Engineer: This site mixes charged glutamates and lysines with aromatic rings and prolines, mostly on loops. How does a binder satisfy the charges while covering the greasy parts? The target is an N-acetyltransferase domain-containing protein from Candidatus Peregrinibacteria, and the binder is a nanobody, numbered sequentially rather than by an antibody scheme.

Target: MMEEHVHCRKAVPGDEHAVSALAKRLEIHEGDDPSLAMHRGFLFYAKPEEVYRQRFSISQYCFIAEQEGEIVGALVAHDRGELEELGASLKYPRALVEYLFSLQYPHWIYIDELAVHPGHQHHGIGQHLYDFAFGNVPGSVLLAGISHDPIPNEASLHFFTKNGHTLLTELQEGEWLCGIYGRTIT

Starting nanobody: QVQLQESGGGLVMTGGSLRLSCAVSGRSLFNMKVAWFRQAPGKEREFVSGMIVFSGKTYSADSVKDRFTISRDKTKNTVYLQMNSLKPEDTAVYYCAAIFFPFGGDPTAPSSYDYWGQGTQVTVSS

Analyst: All the structures here are models, and every effect on binding is an estimate that no experiment has tested. Each candidate is compared with the working design, the best one so far.

Engineer: Is F101V, in the binder's CDR3, something I'd regret ordering, binding-wise?

Analyst: Probably; predicted binding gets far worse. Phe101 lies against the target's Phe44, Pro150, Glu175 and Trp176. With valine there is no reliable placement of the binder, perhaps because a short, branched side chain cannot span that patch.

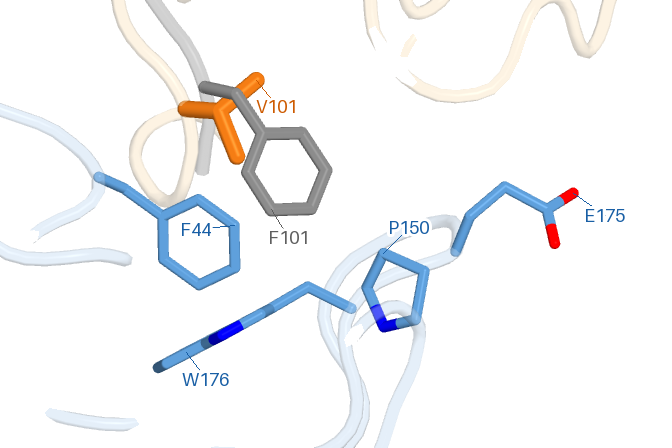
F101V beside target Phe44, Pro150, Glu175 and Trp176, with the old side chain gray, the new one orange and target residues blue. These views use one predicted model apiece and draw its polar contacts as dashes; a bond that most other predictions lack is treated as absent in the text.

Engineer: What's F101G likely to do to binding?

Analyst: Likely diminish it sharply. Glycine removes the side chain altogether and makes the loop more flexible, and again no trustworthy complex emerges. Phe101 stays.

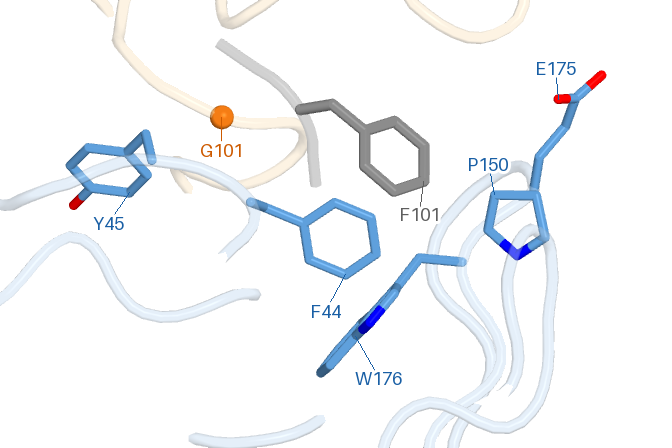
F101G with target Phe44, Tyr45, Pro150, Glu175 and Trp176.

Engineer: In what direction, if any, would Y59H in CDR2 move binding?

Analyst: No direction; it is predicted to stay about put. Tyr59 hydrogen-bonds to the target's Glu175 and rests against it, whereas histidine makes no lasting contact. That bond seems dispensable, but with nothing gained, tyrosine remains.

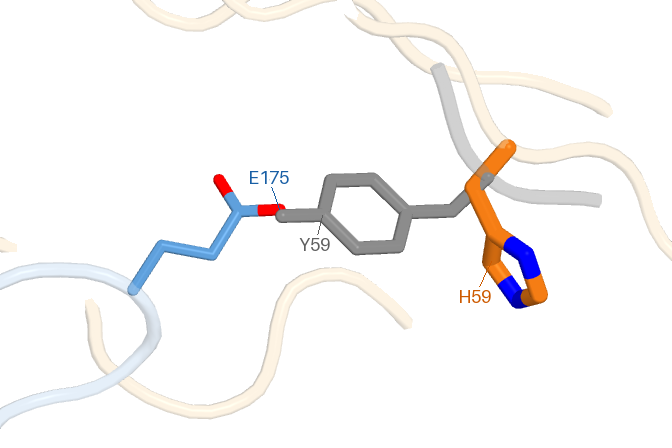
Y59H near target Glu175.

Engineer: Would I regret ordering G104F, in CDR3?

Analyst: Probably; binding is expected to fall steeply. Gly104 only grazes the target's Glu173, and phenylalanine leaves the binding position uncertain. The ring may lack room, or the loop may need a bend that glycine adopts easily.

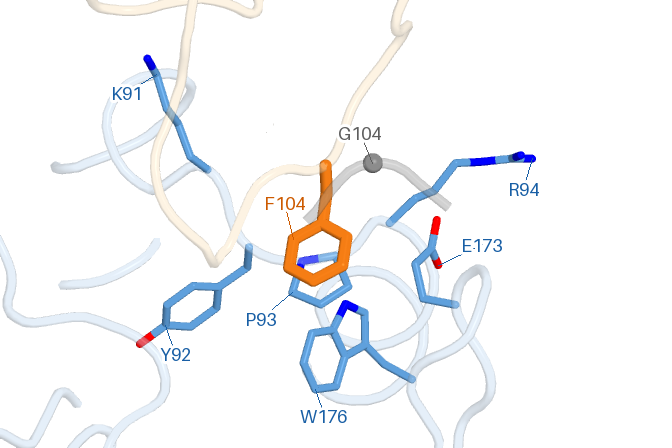
G104F among target Lys91, Tyr92, Pro93, Arg94, Glu173 and Trp176.

Engineer: What's S55T, in CDR2, likely to do?

Analyst: Likely enhance binding. Ser55 has no consistent partner, while threonine reaches the target's Pro150. Its extra methyl group plausibly supplies nonpolar surface against the proline ring. S55T enters the working design.

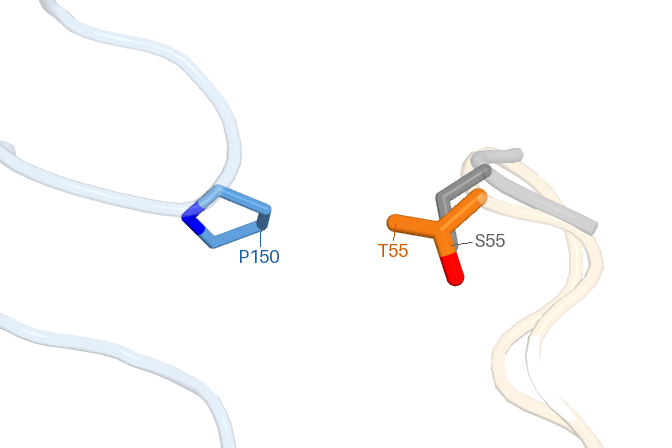
S55T next to target Pro150.

Engineer: Which way would F100P, in CDR3, move binding?

Analyst: Downward, by prediction. Both residues touch the target's Tyr45. Elsewhere, the binder's Gln1 gains a hydrogen bond to target Glu50 and its Arg27 meets Tyr45, while its Phe101 loses Glu175. Proline may cover Tyr45 less well than an aromatic ring does. Phe100 stays.

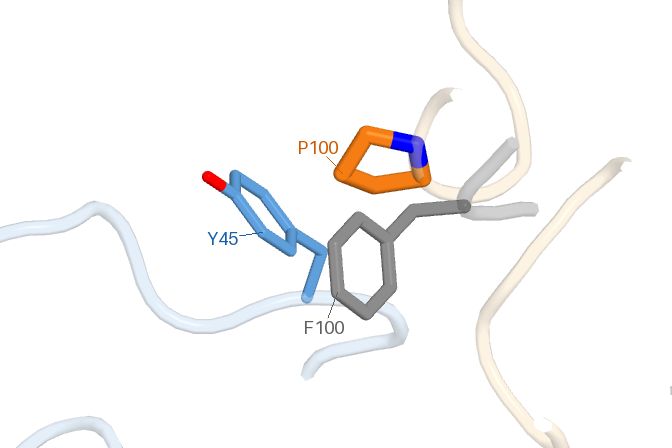
F100P against target Tyr45.

Engineer: Is G104T an order I'd regret?

Analyst: Probably; modelled binding is much worse. Threonine is far smaller than phenylalanine, yet it too leaves no dependable binding position. Glycine's light brush with target Glu173 explains little, so I suspect tight space or backbone geometry.

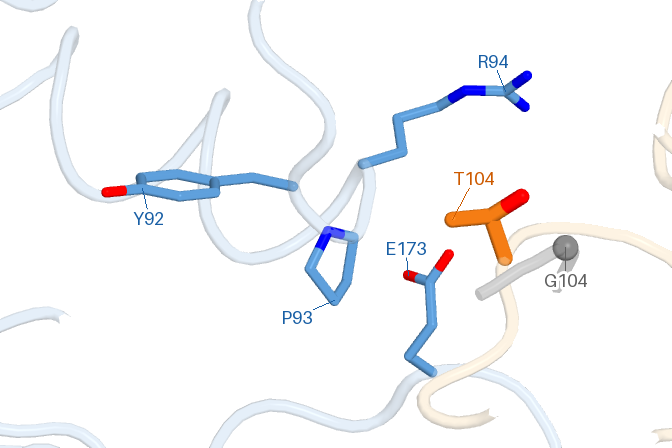
G104T laid onto the earlier design's pose, with target Tyr92, Pro93, Arg94 and Glu173.

Engineer: What should I expect from F103Q, also in CDR3?

Analyst: Likely stronger binding, according to the prediction. Phe103 contacts the target's Tyr45, Lys91, Tyr92 and Pro93. Glutamine keeps only Tyr45 and Lys91, but adds a hydrogen bond to Tyr45, which phenylalanine's side chain cannot make.

The binder's Ile99, Phe100 and Pro102 also pick up target Lys91, Pro48 and Phe44, respectively, while Tyr59 loses its hydrogen bond to Glu175 and Phe101 its contact there. The benefit could come from the amide, the resettled loop or both. F103Q is carried forward.

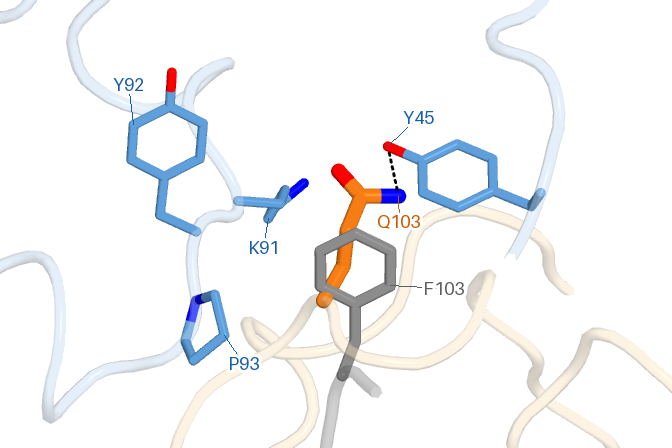
F103Q with target Tyr45, Lys91, Tyr92 and Pro93.

Engineer: Where would F101P take binding?

Analyst: A long way down, in the model. Phe101 now sits against target Phe44, Pro150 and Trp176, and proline yields no credible complex. Its small ring folds back onto the backbone and presumably cannot reach across those residues.

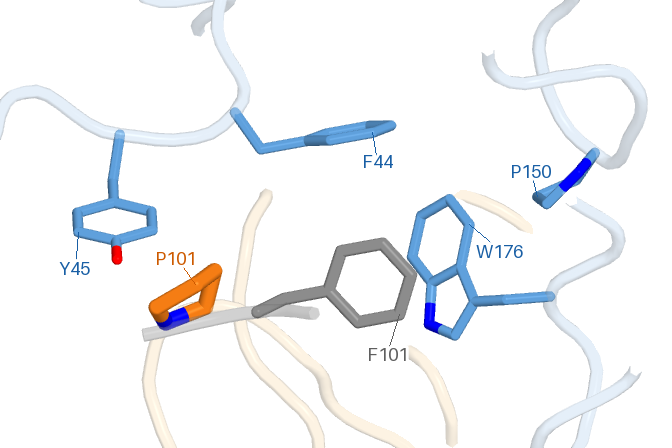
F101P with target Phe44, Tyr45, Pro150 and Trp176.

Engineer: With Gln103 in place, would I regret F100P?

Analyst: Probably; predicted binding gets worse here too. Phe100 now spans target Tyr45 and Pro48, and proline keeps only Tyr45. The binder's Ile99 loses Lys91 and its Pro102 loses Tyr45, though Phe101 regains Glu175 and Asp114 leans on Lys91. Since Phe101's contact with Glu175 goes opposite ways in the two proline candidates, the missing aromatic ring is the likelier shared cause.

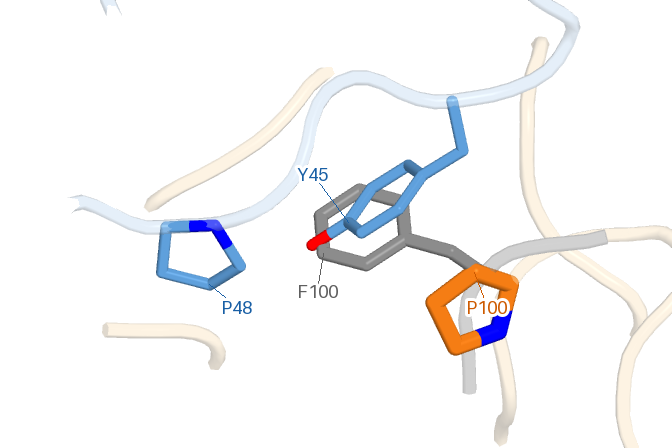
F100P beside target Tyr45 and Pro48.

Engineer: What's F54M, in CDR2, likely to do to binding?

Analyst: Likely enhance it. Phe54 contacts the target's Ile28, Pro150 and Ile151, while methionine trades those for Phe44. A flexible, sulfur-containing chain can fit well against an aromatic ring, though the contacts alone don't explain why the trade pays. F54M joins the working design.

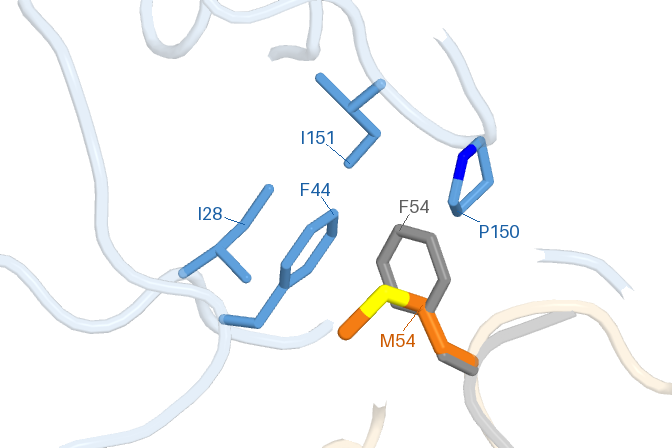
F54M among target Ile28, Phe44, Pro150 and Ile151.

Engineer: Would S111Y, further along CDR3, move binding either way?

Analyst: It is expected to stay roughly level. Serine and tyrosine both just skim the target's Lys91, so the added ring apparently finds nothing useful to cover. Ser111 stays.

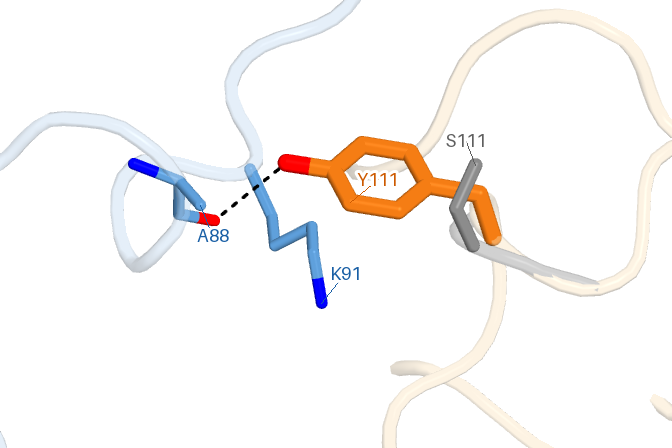
S111Y near target Ala88 and Lys91.

Engineer: Is D114N, near the end of CDR3, something I'd regret?

Analyst: Not really; predicted binding is essentially unchanged. Asp114 forms a salt bridge with target Lys91. Neutral asparagine simply rests against that lysine, and the binder's Ser111 gains a backbone hydrogen bond with it. That may compensate, or the bridge may contribute little. The working design keeps Asp114.

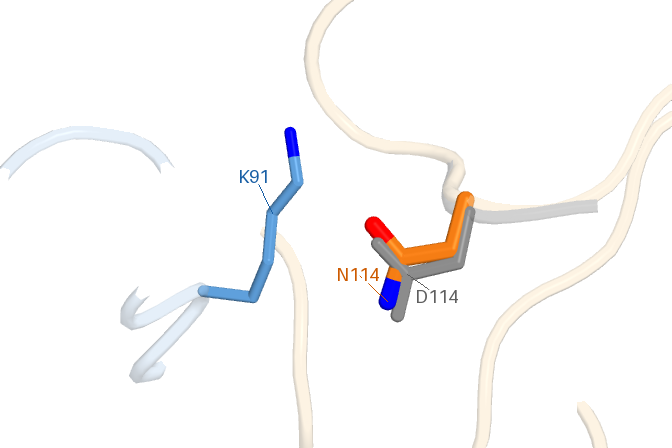
D114N beside target Lys91.

Engineer: What's the likely effect of F101L?

Analyst: A large loss of predicted binding. Phe101 touches target Phe44, Pro150, Glu175 and Trp176 in this working design, and even leucine gives no convincing placement. Taken with valine, glycine and proline, that suggests greasiness is insufficient and the broad, flat ring matters.

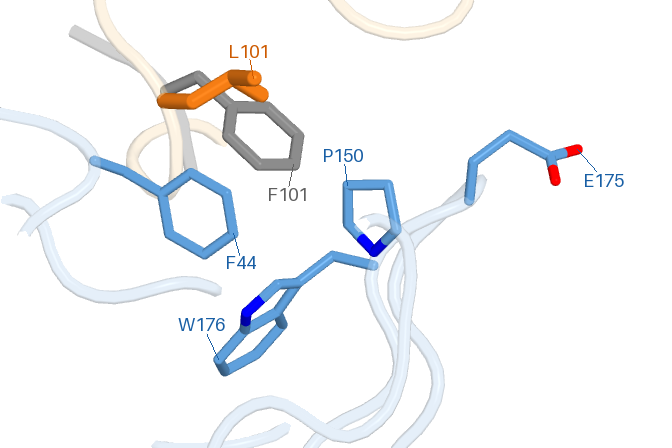
F101L with target Phe44, Pro150, Glu175 and Trp176.

Engineer: In what direction would P102M, next door, move binding?

Analyst: Steeply downward, as modelled. Pro102 nestles among the target's Phe44, Tyr45, Pro93 and Trp176, and methionine retains just Phe44 and Trp176. The binder's Ile99 also loses Lys91, although its Lys57 gains a salt bridge with Glu175. Proline probably both fits this hollow and braces the loop, so it stays.

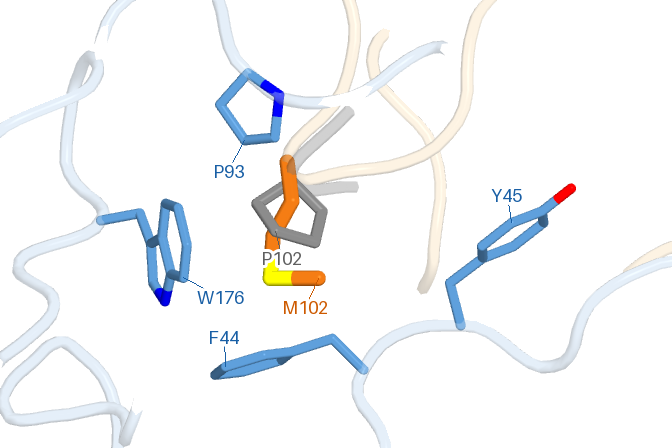
P102M among target Phe44, Tyr45, Pro93 and Trp176.

Engineer: Would I regret ordering F100L?

Analyst: Probably; computed binding gets worse. Leucine holds on to target Tyr45 but loses Pro48, despite a new hydrogen bond between the backbones of binder Gly104 and target Arg94. Like proline, it seems a poor substitute for an aromatic face. Phe100 remains.

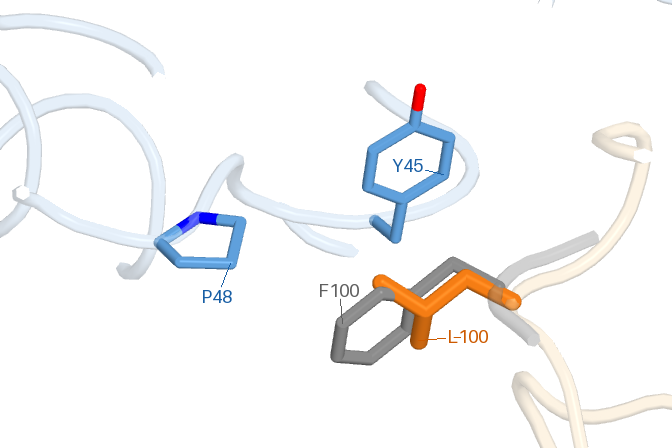
F100L with target Tyr45 and Pro48.

Engineer: What's T55V likely to do to binding?

Analyst: Likely next to nothing. Valine swaps threonine's hydroxyl for a methyl and touches the same target residues, Pro150 and Glu175. The binder's Ile52 loses Glu175 and its Lys74 loses a salt bridge to target Glu30, without evident cost. Branched shape seems to count for more than the hydroxyl. Thr55 stays.

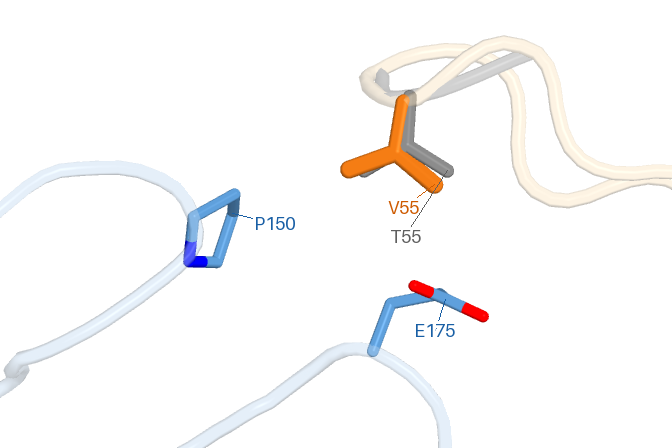
T55V against target Pro150 and Glu175.

Engineer: Which design comes out best overall?

Analyst: The one carrying F54M/S55T/F103Q. It is predicted to bind far better than the starting nanobody, and its interface is modelled with confidence.

Final nanobody: QVQLQESGGGLVMTGGSLRLSCAVSGRSLFNMKVAWFRQAPGKEREFVSGMIVMTGKTYSADSVKDRFTISRDKTKNTVYLQMNSLKPEDTAVYYCAAIFFPQGGDPTAPSSYDYWGQGTQVTVSS

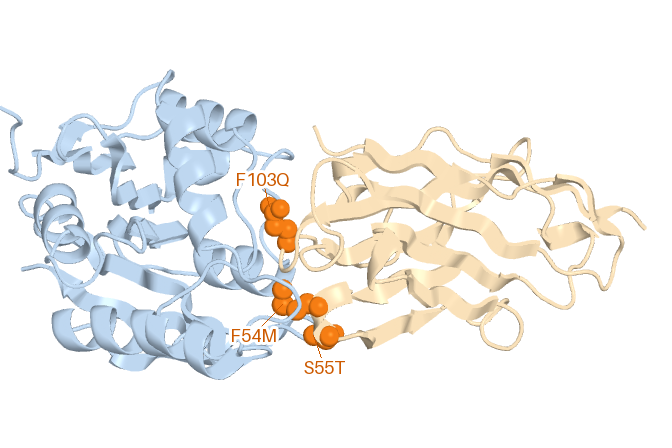
The whole final complex, with the target pale blue, the binder pale orange and the side chains changed by F54M/S55T/F103Q as orange spheres.

Engineer: So what does this target want from a binder?

Analyst: The predictions favor a closely fitted CDR3. The binder's Phe100 covers target Tyr45 and Pro48, its Phe101 spans Phe44, Pro150, Glu175 and Trp176, and its Pro102 tucks among the neighboring rings. Glutamine at binder position 103 offers Tyr45 a hydrogen bond, and Gly104 bonds backbone to backbone with target Lys91.

In CDR2, they favor flexible methionine at 54 against target Phe44, and a small branched residue, threonine or valine, at 55 against Pro150. The binder's Arg27, Phe30, Asn31, Arg72 and Lys74 engage the target's Glu27 to Glu30 stretch, partly through salt bridges, but no candidate tests their importance.

The changes at binder positions 59, 111 and 114 make little predicted difference. The ones to avoid are smaller, nonaromatic residues at 100 or 101, methionine in place of Pro102, and bulky or branched side chains at 104.